Substitutions in a minibinder against the tryptophan synthase alpha chain

The starting design is a 64-residue helical minibinder with no reliably predicted placement on its target, the tryptophan synthase alpha chain from Desulfonatronovibrionaceae. All structures and binding effects described here are computed predictions, not experimental findings.

Target sequence: MHHDNILTRKIQGAVDSGRKALIPFVPAGFPSRERFWDVILELDDQGADVIEIGVPFSDPVADGPVVEKASIRCLEQGVNLDWIFEGLARHRKDIQAGLVFMGYFNPFLQYGVERLSGACKEAGVSGLIIPDLILEEARPYKEVLEENNLAYIPLVGLNTSIERLQEYARLCPAFVYVVSVMGITGTKSGSMQVLGDKLRQVQDTFECPVALGFGISSKDQLESIEEHVDAVVFGSALINHLDEGKSPREFMAGW

Starting binder sequence: SERLKRIVKKLFKHLKGRSKDDNEIVLFSPMLHSGMSEEEQEELYEIFQEKWDNGEHENPDEDF

Backbone model:
Amino acid sequence: MHHDNILTRKIQGAVDSGRKALIPFVPAGFPSRERFWDVILELDDQGADVIEIGVPFSDPVADGPVVEKASIRCLEQGVNLDWIFEGLARHRKDIQAGLVFMGYFNPFLQYGVERLSGACKEAGVSGLIIPDLILEEARPYKEVLEENNLAYIPLVGLNTSIERLQEYARLCPAFVYVVSVMGITGTKSGSMQVLGDKLRQVQDTFECPVALGFGISSKDQLESIEEHVDAVVFGSALINHLDEGKSPREFMAGW
Amino acid sequence: SERLKRIVKKLFKHLKGRSKDDNEIVLFSPMLHSGMSEEEQEELYEIFQEKWDNGEHENPDEDF
């Protein structure tokens, strides 16, 4: 099942070519409605293997000041799932990367999970990352997602037990997303060893590619753990880069 | 920062009744950190960990 998903194929294709897959994250409508699709197309042109589109939520929990202002403006201008799907209808054929939606569950539930799944299939979206929907809550939707070739992408972290990892692995996901804490990985003695040990454990437990996100700003940070990472997810670093007025090309060139 | 403390309070409401294994996932997802500075992310982590160690995640509704 997971080996047939475009997300799995895109990541594996990069790995088979001797490199890490690149997975940029961009909130829908960031930096603006006018620029968003150009940013997506440029990321794709510059080598993104999978692109994660953040779905807006009316009560964002933890946006920084810059993204908060942009999100408020974009929400007032009607950035929502319908807007995203309309844009994909125009642009999907020009995007080679696999596409994933990342968002909190409530907007997806309000849209309707069956309706969402069908719209994703038609639009060429192949996965969902839903940080606030845990395994037990996702299980009832497994069949609807599978019928539409839409993978549920688990998030796991440094404190996720081997038993819990095994439970997630039974879903046969298209890839698994390991999130890391910057304070654990970037500044403390032994932090990279702890992350490396967890990544090895995840790699041994899952049959799918392993993606690493958060706290990764340069290739140098990957040196000691690179054999256990198939893909790199760019979140805050990319958003901050774009907020400084710098281009997607400039960001991707460093990778 | 009072905004970051409010964020932690919202996160604890999400985590109420959930496995400890999943708490780091919600805290550090890309959506949560979209647009935060590195300094803000570190401060958020410190606030979260301090309040978690104090048991405040068990009673998230009010801690004025």
């Amino acid at each position: 099942m997971h080996h047939d998903n475009i997300l799995t194929r895109k990541i594996q294709g990069a790995v088979d070519s001797g490199r890490k897959a690149l997975i940029p994250f961009v909130p829908a409508g960031f930096p603006s409605r006018e620029r968003f699709w150009d940013v997506i197309l440029e990321l794709d042109d510059q080598g993104a293997d999978v692109i994660e589109i953040g779905v807006p939520f009316s009560d964002p929990v933890a946006d920084g000041p810059v993204v908060e202002k942009a999100s408020i403006r974009c929400l007032e201008q009607g950035v929502n799932l319908d807007w995203i799907f309309e844009g994909l209808a125009r642009h999907r054929k020009d995007i080679q990367a696999g596409l994933v939606f990342m968002g909190y569950f409530n907007p997806f539930l309000q849209y309707g999970v069956e309706r969402l799944s069908g719209a994703c299939k038609e639009a060429g979206v192949s996965g969902l990352i839903i940080p606030d929907l845990i395994l037990e809550e996702a299980r009832p939707y497994k069949e609807v997602l599978e019928e539409n070739n839409l993978a549920y992408i688990p998030l796991v972290g440094l404190n996720t037990s081997i038993e819990r990892l095994q439970e997630y692995a039974r879903l046969c996901p298209a890839f698994v997303y390991v999130v890391s804490v910057m304070g654990i990985t970037g500044t403390k003695s032994g932090s990279m060893q702890v992350l490396g040990d967890k990544l090895r454990q995840v790699q041994d437990t899952f049959e799918c590619p392993v993606a690493l996100g958060f706290g990764i700003s340069s290739k140098d940070q990957l040196e000691s753990i690179e054999e256990h990472v198939d893909a790199v997810v760019f979140g805050s670093a990319l958003i901050n880069h774009l907020d400084e007025g710098k281009s997607p090309r400039e960001f991707m060139a460093g990778w | 920062s009072e905004r970051l403390k409010r964020i932690v309070k919202k996160l604890f409401k999400h985590l109420k009744g959930r496995s400890k294994d999943d708490n780091e996932i919600v805290l550090f997802s890309p959506m949560l950190h979209s647009g935060m500075s590195e300094e803000e992310q570190e401060e958020l982590y410190e606030i979260f960990q301090e309040k978690w160690d104090n048991g405040e995640h068990e009673n998230p509704d009010e801690d004025f």

Each variant is built on and compared with the incumbent, the best design so far. Residues belong to the binder unless marked as the target's.

1. After D21N, V26A and M31I, predicted binding improves greatly. The binder takes a defined pose, with all three residues making contact from helix 2. N21 hydrogen-bonds to the side chain and backbone of target T160, plausibly helped by an amide that can both donate and accept. The backbones of A26 and I31 bond to target Y104 and S236, respectively. Their contributions cannot be separated, and all three carry forward.

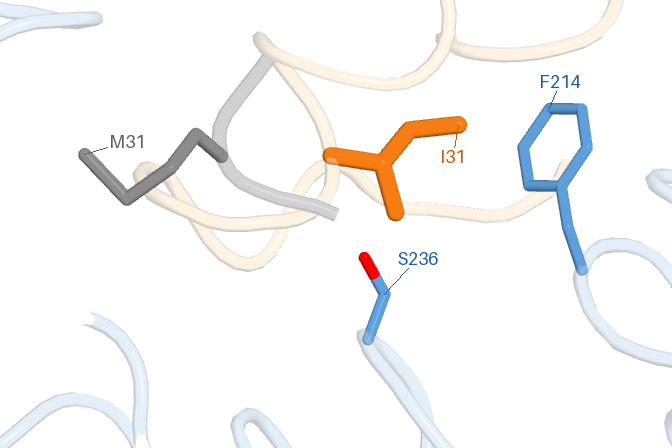
M31I near target F214 and S236, with the old binder laid onto the new pose (old side chain gray, new orange, target residues blue). The close-ups each come from a single predicted structure, whose polar contacts are dashed; some don't hold up in repeat predictions, and the text doesn't count them.

2. K20Q, E24D and F28D sharply lower predicted affinity. In the incumbent, E24 hydrogen-bonds to target N159, F28 rests on target V179, and K20 has no stable partner. The variant loses its defined pose, perhaps because D24 has less reach and D28 puts charge against a nonpolar surface.

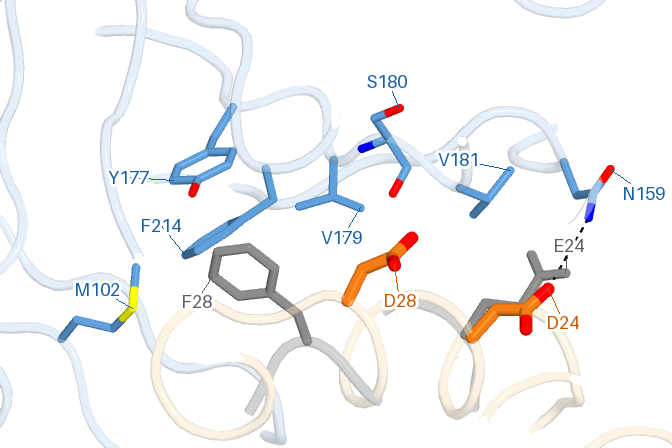
F28D and E24D, with target N159, V179 and V181.

3. Modelling suggests that R18Y and D22Y severely hinder recognition. Both original residues lie against target I134, and R18 forms a salt bridge with target E137. Neutral tyrosines cannot preserve that pairing and may be too bulky here; the variant cannot be placed reliably.

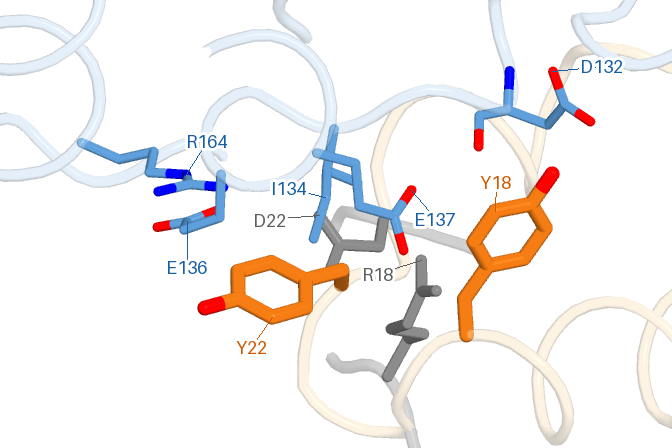
R18Y and D22Y laid onto the earlier pose, near target I134, E137 and R164.

4. With I7E and K20N, expected affinity trails the incumbent's by a wide margin. Neither original residue steadily touches the target, so contacts do not explain why the pose becomes uncertain. A charge at position 7 may disturb the binder's own packing.

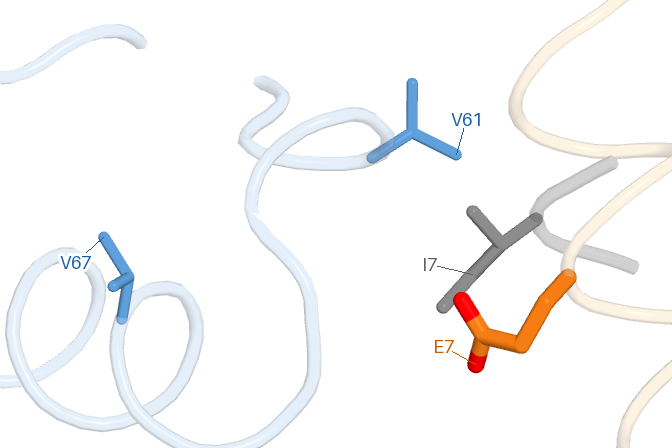
I7E, with target V61 and V67.

5. Applying I31Y and Q41F yields a much looser predicted binder. In the incumbent, the I31 backbone bonds to target S236, while Q41 grazes target G215 and S236. Two aromatic rings may crowd this region, and no dependable pose emerges.

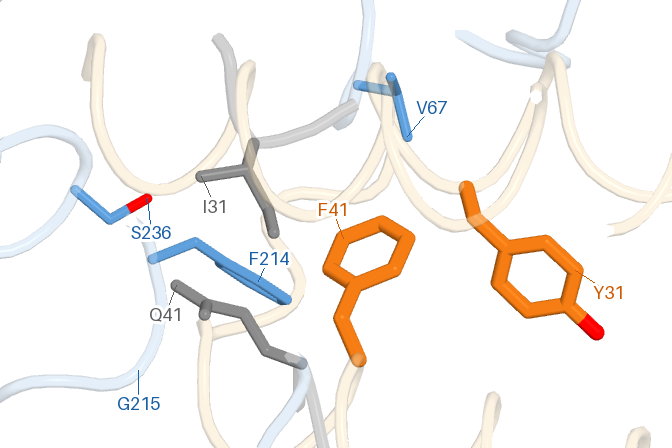
I31Y and Q41F laid onto the earlier pose, near target F214, G215 and S236.

6. The R3E, S29A variant looks about level with the incumbent in the predictions. Position 3 trades a glancing contact with target V66 for equally light ones with target D63, G64 and P65. A29 gains packing against target P131, without evident net benefit. Neither substitution is kept.

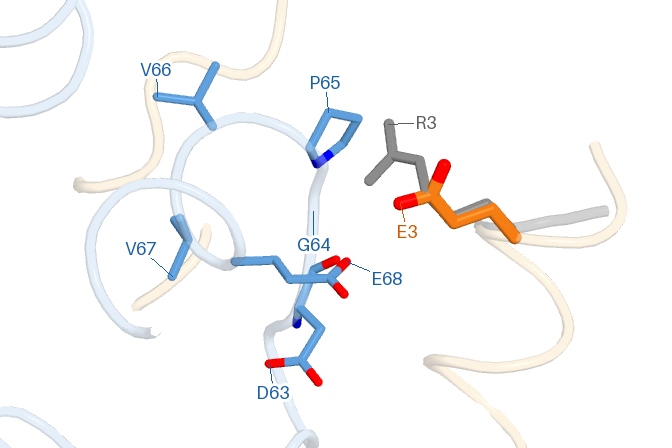
R3E beside target D63, G64, P65 and V66.

7. Predicted binding after P30L and K51M is improved. P30 only brushes target V61 and Y104, whereas L30 packs against target A62; removing proline may also regularize helix 2. Position 51 has no steady contact either way. Elsewhere, L15 meets target D132, I31 meets target V181, and D22 forms a salt bridge with target R164, although A26 loses its bond to target Y104. Both substitutions carry forward.

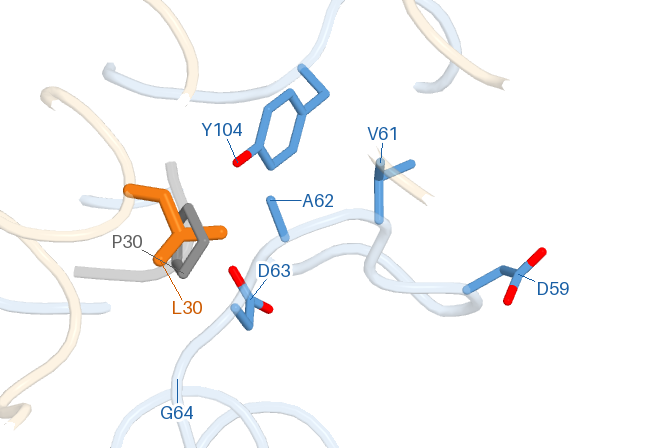
P30L, with target V61, A62 and Y104.

8. Together, L11F and S34K lower computed affinity. Position 11 stays marginal, shifting from target V61 to Y104. K34 loses the backbone bond that serine makes to target S236, and backbone bonds from L32 to target S236 and G35 to target N240 also go. A long side chain may distort the loop after helix 2.

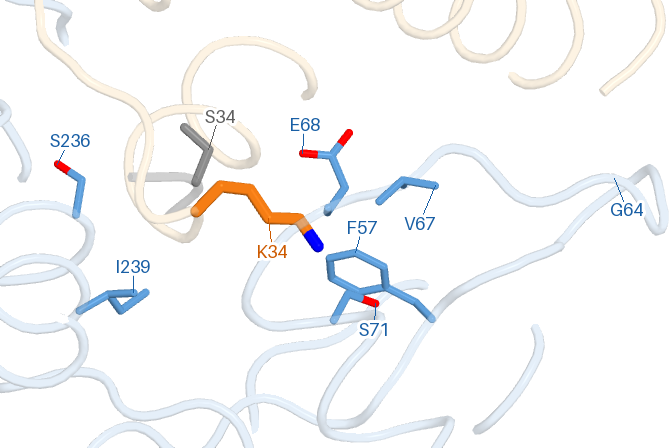
S34K, with target F57, S236 and I239.

9. The model indicates that K10Y and S34W hinder recognition. Position 10 moves from target V61 to A62, and W34 packs against target F25, P27, G54, V67 and A70. This nonpolar contact apparently fails to repay the loss of backbone bonds from positions 34 and 35 to target S236 and N240, and of L30 packing.

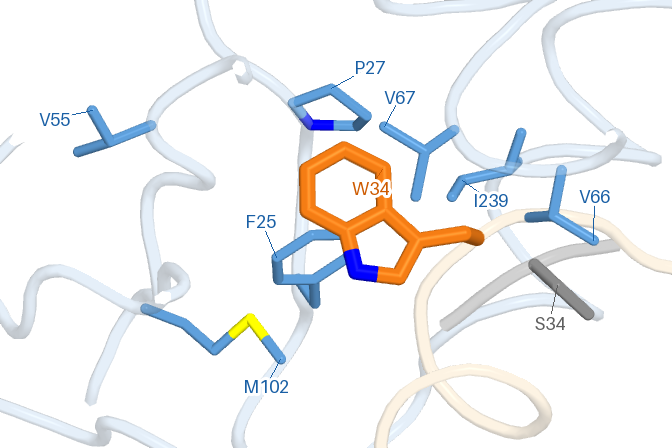
S34W among target F25, P27 and V67.

10. The predicted affinity conferred by H33V and G35Y falls far below the incumbent's. H33 hydrogen-bonds to target E52 and Y177 and packs among target F25, M102 and Y177; nonpolar valine keeps only target F25. Y35 contacts target F30, A70 and I239 but gives up glycine's backbone bonds to target S236 and N240. Packing seems a poor replacement for these polar links.

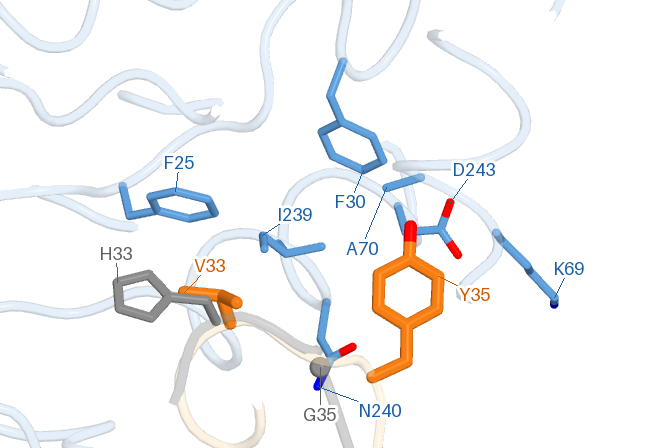
H33V and G35Y, with target F25, F30, I239 and N240.

11. Introducing D22I and Q41F gives a far looser binder in the model, without a settled pose. Isoleucine cannot maintain the D22 salt bridge to target R164, and phenylalanine may not fit where Q41 meets target V181. Either could be responsible.

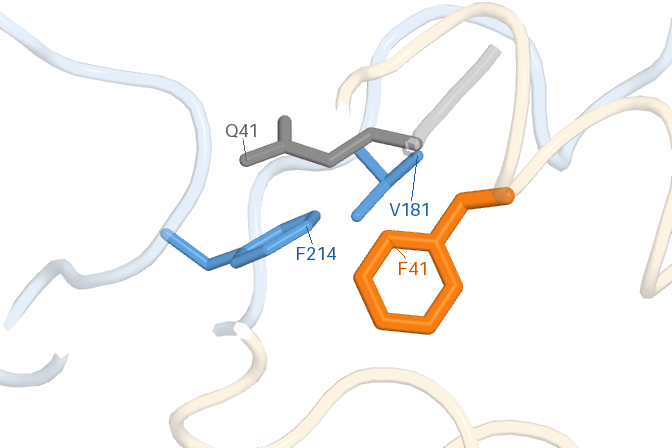
Q41F, with target V181 and F214.

12. The K10W, Q49M variant looks like an improvement in predicted binding. K10 contacts only target V61, whereas W10 spreads over target F57, D59, V61 and Y104 and hydrogen-bonds to target D59. Indole, with its broad face and NH donor, suits this mixed patch and probably matters more than M49, which has no steady contact, though neither is tested alone. The S34 backbone switches from target S236 to V66, R3 gains packing against target D63, and L30 leaves target A62. Both substitutions carry forward.

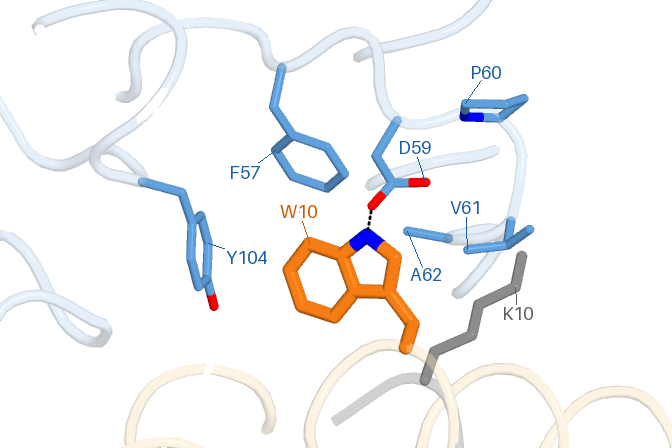
K10W, with target F57, D59, V61 and Y104.

13. After W10Y and H33I, modelled binding is greatly reduced. Y10 still touches target D59 and V61 but loses the hydrogen bond and the packing against target F57 and Y104. I33 retains target F25 and M102 but cannot bond to target E52 or Y177. As with valine, a nonpolar residue at 33 appears insufficient, although position 10 may share the cost.

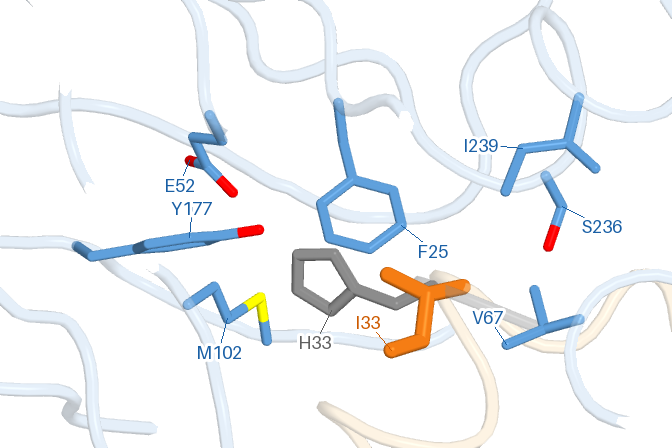
H33I, with target F25, E52, M102 and Y177.

14. The effect of E24H, L32S and S34V is a large drop in predicted affinity. L32 lies against target V179, V181, G213 and F214, with its backbone bonded to target S236; the small, polar S32 touches only target F25. H24 exchanges a hydrogen bond to target N159 for contact with target V181, and V34 loses the bond to target V66. The pose shifts, plausibly because several anchors go at once.

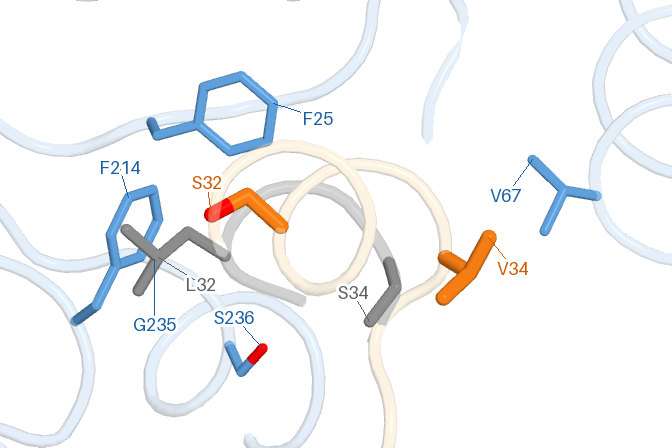
L32S and S34V near target F25, F214 and S236, with the old binder laid onto the new pose.

15. Modelling suggests that G35E and E40L impair recognition. E35 contacts target I239 but loses the backbone bonds to target S236 and N240 and sits near target D243, where repulsion is likely. Position 40, previously without a stable partner, only skims target V66.

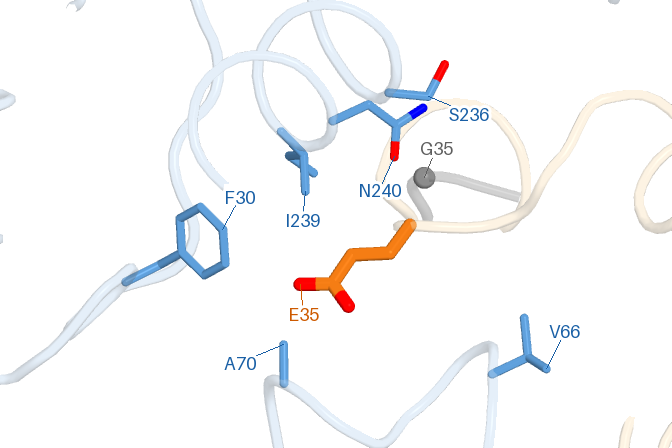
G35E, with target S236, I239 and N240.

16. Expected affinity with R3N, F28Q and S34V trails that of the incumbent. The shorter N3 loses the bond to the backbone of target D63. Q28 keeps target V179 and V181 and bonds to the latter's backbone, but lacks phenylalanine's contacts with target I184 and T185. V34 again loses the bond to target V66, and G35 releases target N240. Reduced packing and a disturbed loop may both contribute.

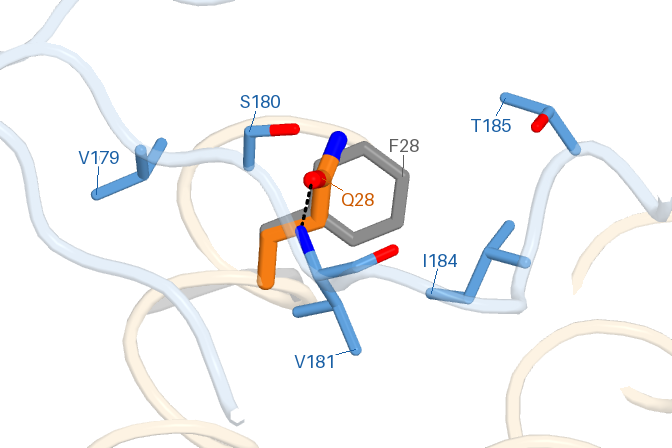
F28Q, with target V179, V181, I184 and T185.

17. N21Y and E40W, applied to the incumbent, yield a looser predicted binder. Y21 leans on target N159 and forfeits asparagine's hydrogen bonds to target T160, a likely cost. Position 40 gains contact with target P65 while M36 loses it, so tryptophan may add little overall.

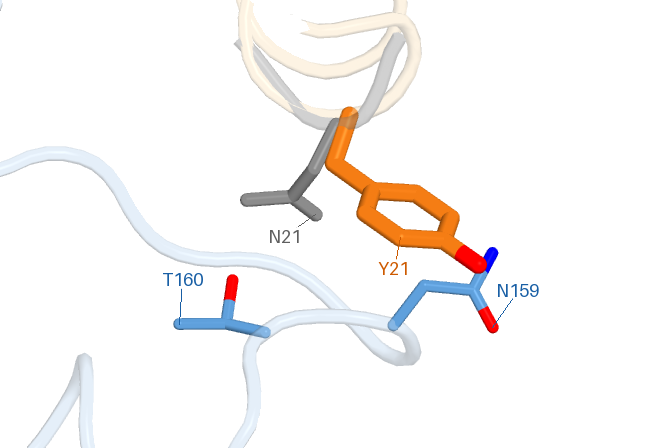
N21Y, with target N159 and T160.

The best design overall is variant 12, which carries K10W, D21N, V26A, P30L, M31I, Q49M and K51M. It has a confidently modelled interface and is predicted to bind far better than the starting design.

Final binder sequence: SERLKRIVKWLFKHLKGRSKNDNEIALFSLILHSGMSEEEQEELYEIFMEMWDNGEHENPDEDF

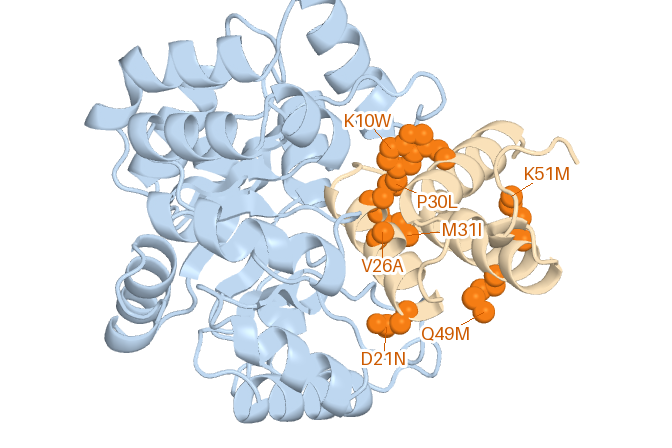
The final complex, with the target pale blue, the binder pale orange and side chains that differ from the start as orange spheres.

The predictions favor an interface carried by helix 2 and its following loop, although every preference is inferred from combined substitutions. Large nonpolar side chains at 28 and 32 cover the surface around target V179 and V181, while histidine at 33 both packs and bonds to target E52 and Y177. Small residues, serine at 34 and glycine at 35, appear to let the backbone bond to target V66, S236 and N240.

At the other end of helix 2, the favored chemistry is polar: N21 and E24 bond to target T160 and N159, and R18 and D22 complement the charges of target E137 and R164. On helix 1, tryptophan at 10 suits the patch around target D59. The predictions disfavor enlarging 34 or 35, placing an acid near target D243, making 28 or 32 polar, making 33 purely nonpolar, and trading hydrogen bonds or salt bridges for bulk.